The target is the head-tail joining protein from Iodobacter.

Target sequence: MSGMIETLYQAAQRAGLLKIAVWTSSSGASGGSAWVDFRAPDGEILNHFQLNTDYQIHCPLSAMPGISATDQLQIDGIDYRMQAVRAIRDGSELEIRLCKP

Starting binder sequence: DIKEAFDAFYLFIDILKRKGKLNPKAFEELFKFVKKFEYLAKKKPEYKEIGKRFRKLFSYLYELYKSGKGEKAKEKLKEASEEFKEIAKLLQ

Predicted complex (target, then binder):
Amino acid sequence: MSGMIETLYQAAQRAGLLKIAVWTSSSGASGGSAWVDFRAPDGEILNHFQLNTDYQIHCPLSAMPGISATDQLQIDGIDYRMQAVRAIRDGSELEIRLCKP
Amino acid sequence: DIKEAFDAFYLFIDILKRKGKLNPKAFEELFKFVKKFEYLAKKKPEYKEIGKRFRKLFSYLYELYKSGKGEKAKEKLKEASEEFKEIAKLLQ
């Protein structure tokens, strides 16, 4: 299976590079949390590889089972609305584009 | 397979680049990825050149960790970036 992507995110978590995202269903009856790669608009240019222009989170697809675009998502105590939820890397990784509050 | 291992390593480097954190834990995890890659590369002769480039990338990252900051760190980061791009070309 796609265990290499999960292994990567576990390594990134151990290195202190991820943030915890908390999500709840619109009814409040279900939800979860996951360690995610949170991408904010480009305000830190320490290298010259790429510019980050949007709010996004990335994580293994397996990290947020059943997540829906109507769910509530919180990172660092800030509520974000989801614009889009899609699978990338042949379905191994989840990308969620976010609206800032 | 080795393409999946590289993709995972690429994503880790990309996360590290955006977070700007070259801390000891991050280097420990990078060294683990290099070891996994070397193991996978030893299985097939066609991956010999890629393995050598990963070894070179490892040494540049190690020098970056040791030098800390300043012009030496900027130079090593550029060298690491060039090696990373070459590895990506070889895997296409």

Every structure and binding effect described here was predicted by computation, not measured.

The first mutant combined the binder substitutions A8L and E29S, and computed binding went down. A8L enlarged a side chain in helix 1, and E29S removed a charge from helix 2. Neither the mutant nor the starting binder could be placed reliably on the target, so contacts could not explain the loss.

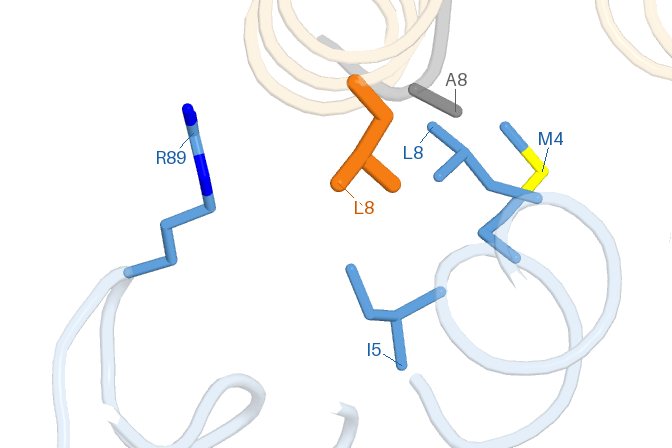
Binder substitution A8L near target M4, I5, L8 and R89, with the old side chain gray, the new one orange and target residues blue. Here and below, any dashes link polar atoms that lie close in one sampled model; the text counts only contacts that most of the models share.

L16Y with K36E gave a predicted loss. The pair put an aromatic ring in helix 1 and reversed a charge in helix 2, but the binding mode remained uncertain.

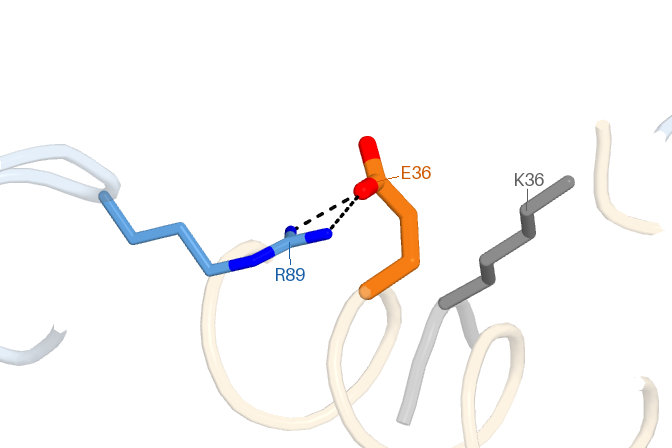
K36E near target R89, with the old binder laid onto the new pose.

For L16V, R18A and E29K together, the predicted effect was negative. Two side chains in helix 1 became shorter and a charge in helix 2 was reversed, again without a dependable model of the interface.

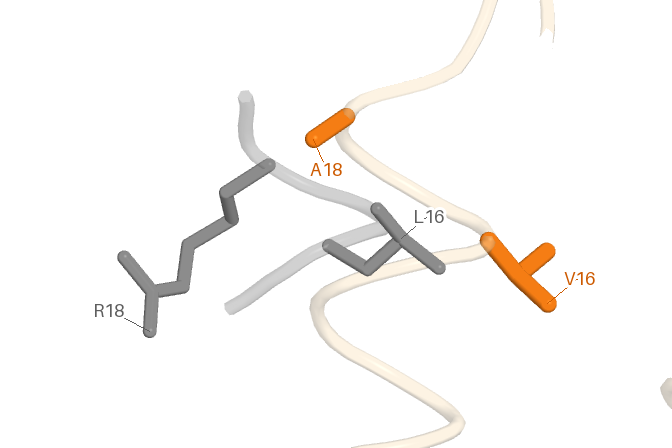
R18A and L16V, with the old binder laid onto the new pose and no target residue close enough to draw.

L11T with R18K left predicted affinity about the same. Making position 11 more polar while keeping position 18 positive did not settle the binder on the target.

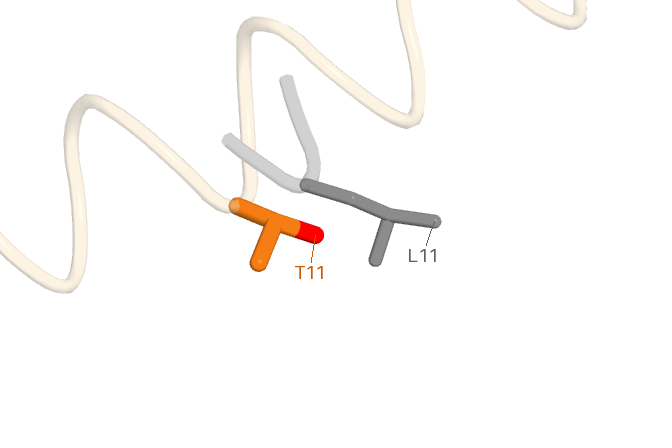
L11T, with the old binder laid onto the new pose and no target residue close enough to draw.

The mutant carrying L16V, R18Q and K32Q was less likely to bind, by the model. It had a smaller hydrophobic side chain and less positive charge, but its placement was too uncertain to suggest a cause.

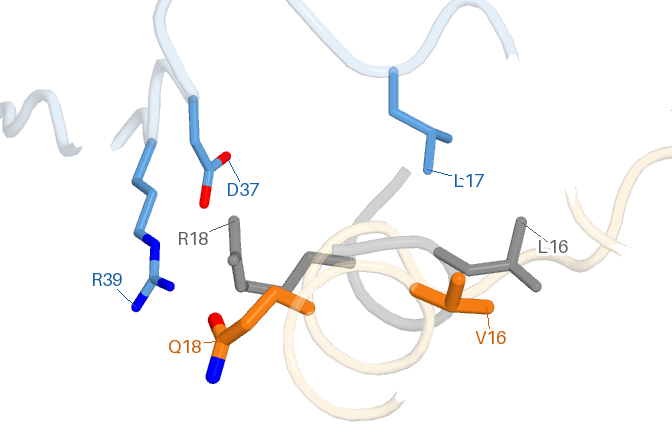
R18Q and L16V near target L17, D37 and R39.

With Y10K and L11A, computed binding was essentially unchanged. Both removed hydrophobic bulk from helix 1, and neither new residue held a consistent contact with the target. The starting binder remained the parent sequence.

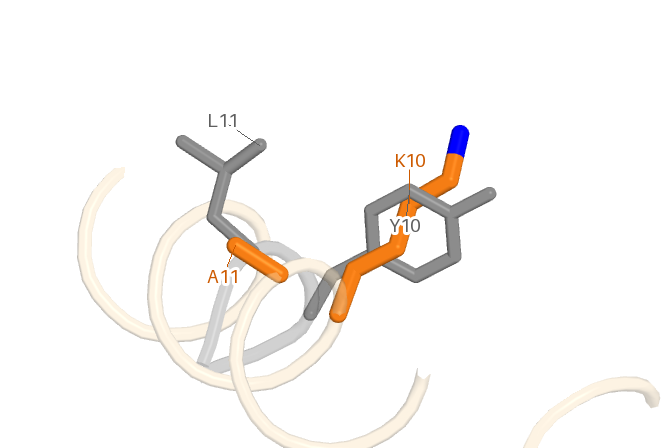
L11A and Y10K, with the old binder laid onto the new pose and no target residue close enough to draw.

D7E with K36R produced a predicted gain, and the binder now had a defined place on the target. Binder E7, in helix 1, formed a salt bridge with target R89, while binder R36, in helix 2, lay against target M4. Glutamate is one methylene longer than aspartate, which may have brought the charge within reach, although the two substitutions were not tested separately. This mutant became the parent sequence.

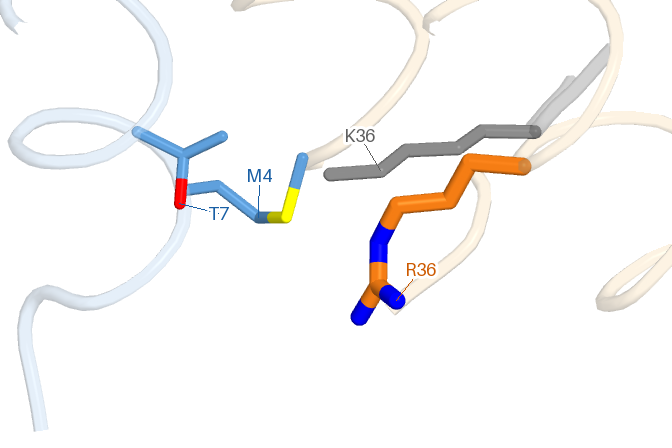
K36R near target M4 and T7.

When E4F, R18M and K19R were introduced, predicted affinity decreased sharply and the model could no longer place the binder reliably. In the parent sequence, binder E4 had only grazed target M4, but R18 and K19 had both formed salt bridges with target D37. K19 had also touched target L17 and hydrogen-bonded to the backbone of target F38. Methionine cannot form a salt bridge and arginine is shaped differently from lysine, so disruption of this polar cluster was a plausible cause.

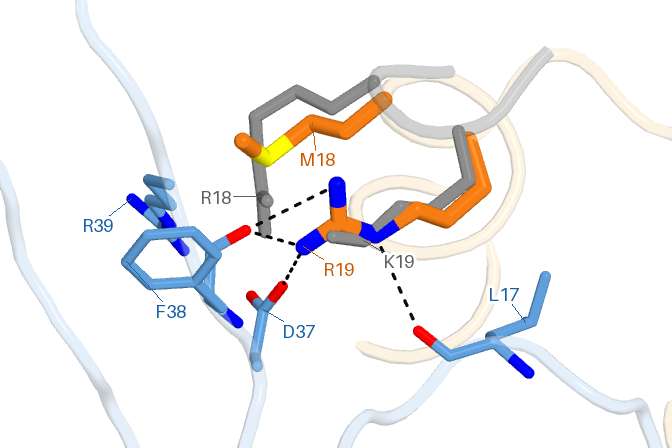
K19R and R18M near target L17, D37, F38 and R39.

I15M, N23S and Y60K together raised computed binding greatly. Binder I15 had contacted target L17 and D37, whereas M15 reached target L8, Y9, A12 and D37. Binder F12 also gained a contact with target A15. Loop position 23 only brushed target A15 before and after, and position 60, in helix 3, made no lasting contact. The contacts suggested that flexible, unbranched methionine fitted this largely hydrophobic patch better, though its effect was not isolated. All three substitutions were carried forward.

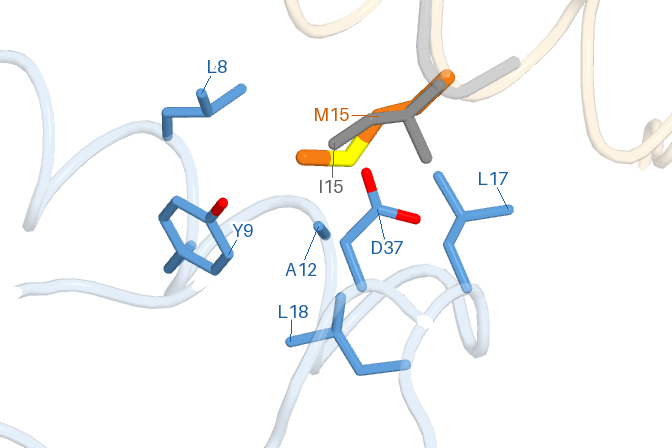
I15M near target L8, Y9, A12, L17, L18 and D37.

E4D with M15W caused a large predicted loss. The shorter binder D4 only skimmed target M1 and M4, where E4 had by now rested against M4. Binder W15 kept the contacts of methionine and added target L17 and a hydrogen bond to target D37, while binder R18 lost its packing against target R39. The rigid indole may have displaced its neighbors, or the shorter acid may have been costly; the added contacts did not bring a better prediction.

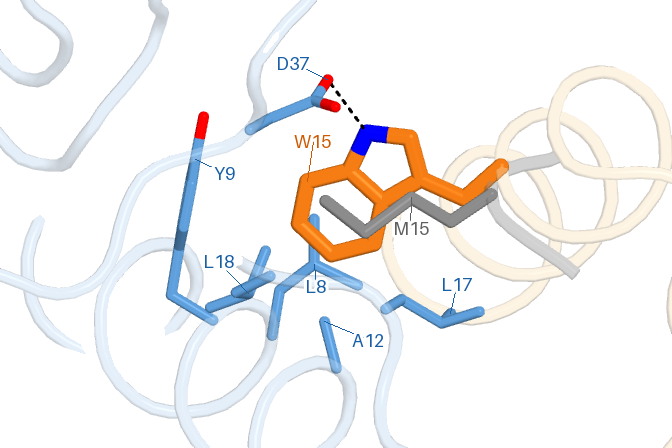
M15W near target L8, Y9, A12, L17, L18 and D37.

Predicted affinity increased with A8L and K25E. Binder A8 had reached only target M4, but leucine also covered T7 and L8 of the target helix. Binder M15 exchanged its contact with target Y9 for one with L17, and position 25 stayed at the fringe of target R14 and A15. Leucine probably filled hydrophobic space, and E25 may have suited the nearby positive R14. A8L had been part of a predicted loss in the first mutant, but with a different partner and no settled interface. This time it entered the parent sequence, along with K25E.

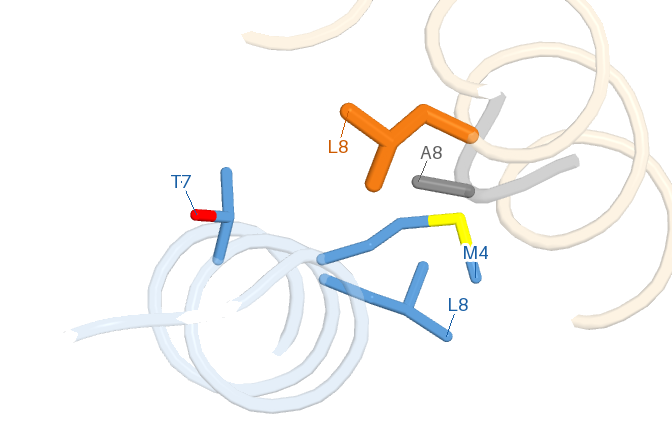
A8L near target M4, T7 and L8.

The predicted effect of L16I with Q92N was negative. Binder L16 had nestled against L17 in a target loop, whereas I16 scarcely reached it, perhaps because isoleucine branches closer to the backbone. The binder's terminal position 92 had no stable contact in either form.

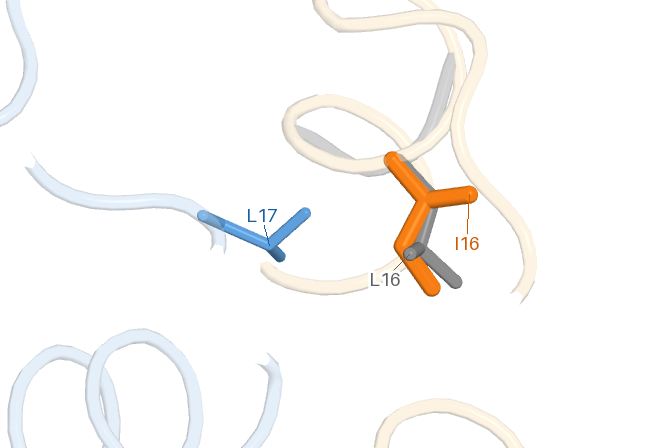
L16I near target L17.

With Y47L and G70L, computed binding went down. These positions, in binder helices 3 and 4, did not engage the target before or after. An effect on the binder's own fold was possible, but the contacts offered no explanation.

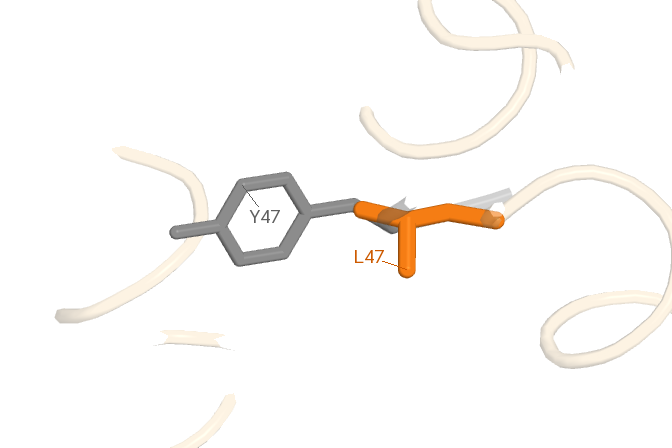
Y47L, with no target residue close enough to draw.

E29V with F33A made the binder far less likely to bind, by the model, and its placement became uncertain. In helix 2, binder E29 had lain against target A11 and R14 and formed a salt bridge with R14, while F33 had covered target A11. Valine removed the charge and alanine removed the ring, so either or both could have undone this side of the interface.

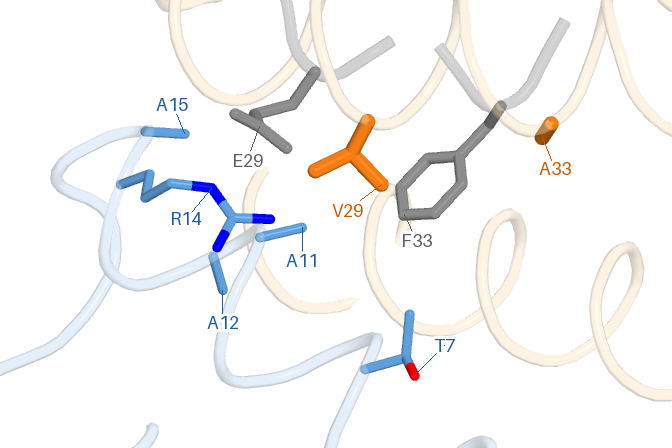
E29V and F33A near target T7, A11, A12, R14 and A15, with the mutant laid onto the earlier design's pose.

L8A combined with L16I gave a large predicted loss. Binder A8 kept target M4 but gave up T7 and L8, and I16 again made only slight contact with target L17. Binder E7 lost target M4, and binder M15 shifted from target L17 back to Y9. The loss exceeded that of L16I with Q92N, which supported a role for leucine at binder position 8.

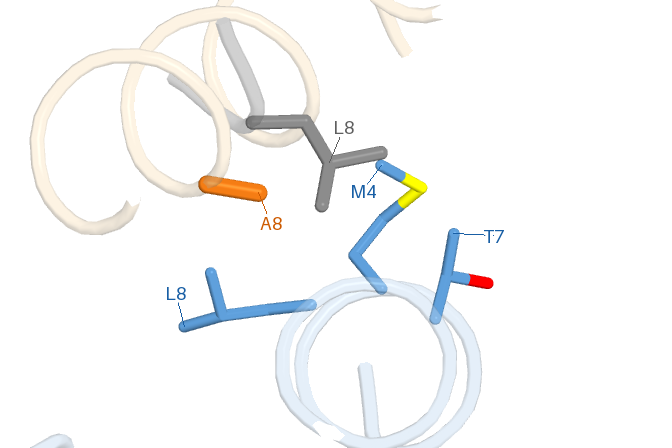
L8A near target M4, T7 and L8.

Computed binding fell steeply with M15L and R18E. Binder L15 retained target L17 and D37 but missed A12. Binder E18 lay against target R39, relieving the like-charge approach of R18, but the salt bridge to target D37 was gone. Binder E7 also lost its bridge to target R89, although E25 moved closer to target A15. Pairing with D37 may have mattered more than avoiding R39, but the change at position 15 confounded the comparison.

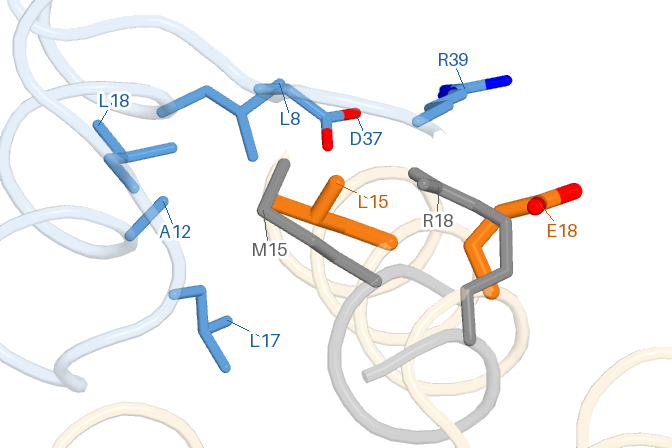
M15L and R18E near target L8, A12, L17, L18, D37 and R39.

For L16I, K43N and E75K, predicted affinity decreased. Binder positions 43, in a loop, and 75, in helix 4, had no persistent target contacts. Looser contact between I16 and target L17 was thus the common feature of the three mutants carrying L16I, making it a likely contributor.

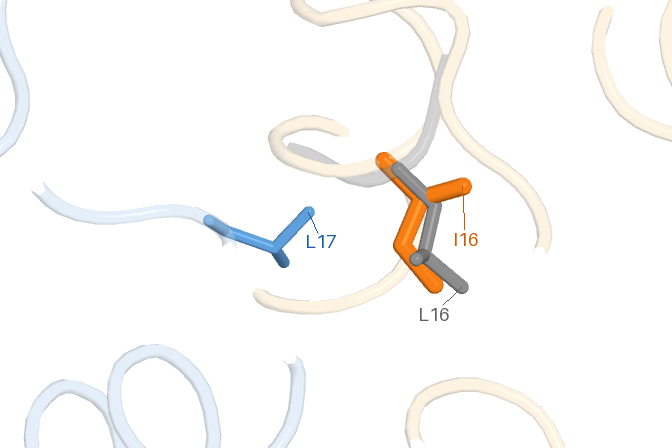
L16I near target L17.

F12Y with E25D resulted in a predicted loss. Binder F12 had spanned target L8, A11, A15 and L17, and tyrosine kept all but A11. Binder D25 sat more closely against target A15 but no longer grazed R14. A hydroxyl may have been poorly accommodated on this nonpolar surface, though D25 could also have contributed.

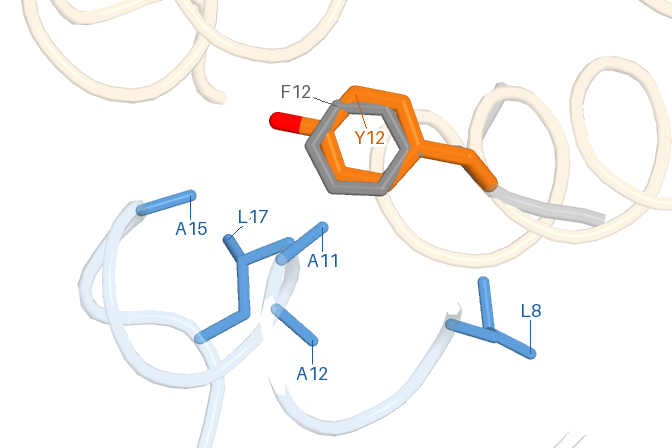
F12Y near target L8, A11, A12, A15 and L17.

R18D with K19W had a strongly negative predicted effect. Neither new residue maintained contact with the target, so the salt bridges to target D37, the hydrogen bond to the F38 backbone and the contact of position 19 with L17 all disappeared. Binder M15 again traded target L17 for Y9. An acid and a bulky aromatic residue were probably poor replacements for flexible, positive side chains facing an aspartate.

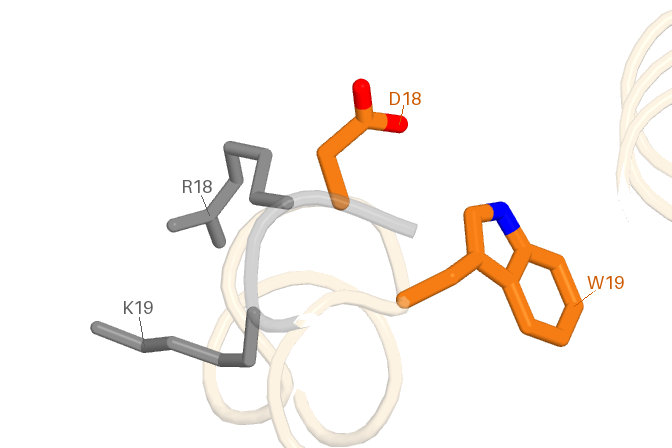
K19W and R18D, with the old binder laid onto the new pose and no target residue close enough to draw.

The best design carried D7E, A8L, I15M, N23S, K25E, K36R and Y60K. Its computed binding was far above that of the starting binder, and its interface was modelled with confidence, although the earlier contact between binder R36 and target M4 was no longer among its features.

Final binder sequence: DIKEAFELFYLFIDMLKRKGKLSPEAFEELFKFVKRFEYLAKKKPEYKEIGKRFRKLFSKLYELYKSGKGEKAKEKLKEASEEFKEIAKLLQ

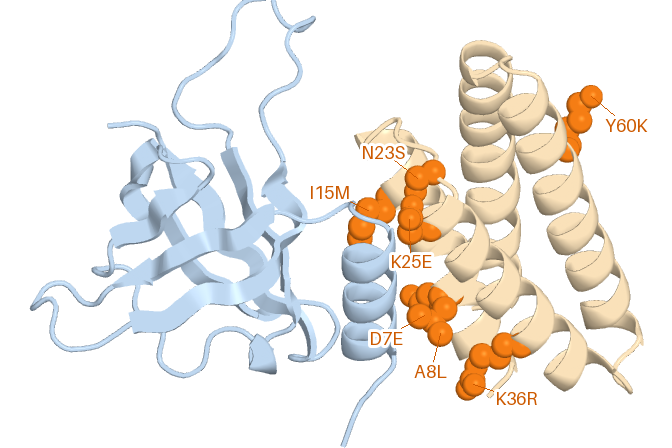
The final complex, with the target pale blue, the binder pale orange and side chains that differ from the start shown as orange spheres.

The predictions favored a hydrophobic face on binder helix 1, matched to the target's helix and adjoining loop. Binder L8 covered target M4, T7 and L8; L11 met target L8 and R89; and F12 spanned target L8, A11, A15 and L17. Flexible methionine suited binder position 15, beside target A12, L17 and D37, and leucine suited position 16, against target L17. From helix 2, the ring of F33 covered target A11.

Around this core, the predictions favored long charged side chains: binder E7 for target R89, E29 for target R14, and R18 and K19 for target D37, with K19 also bonding to the F38 backbone. Binder E4 added contact with target M4. Like charges were tolerated between binder R18 and target R39, and between binder K32 and target R14.

Although substitutions were always tested in combination, the predictions argued against alanine at binder position 8, tyrosine at 12, tryptophan or leucine at 15, and isoleucine at 16. The other changes to avoid, by the model, were loss of positive charge at 18 and 19, and removal of the acid at 29 together with the ring at 33.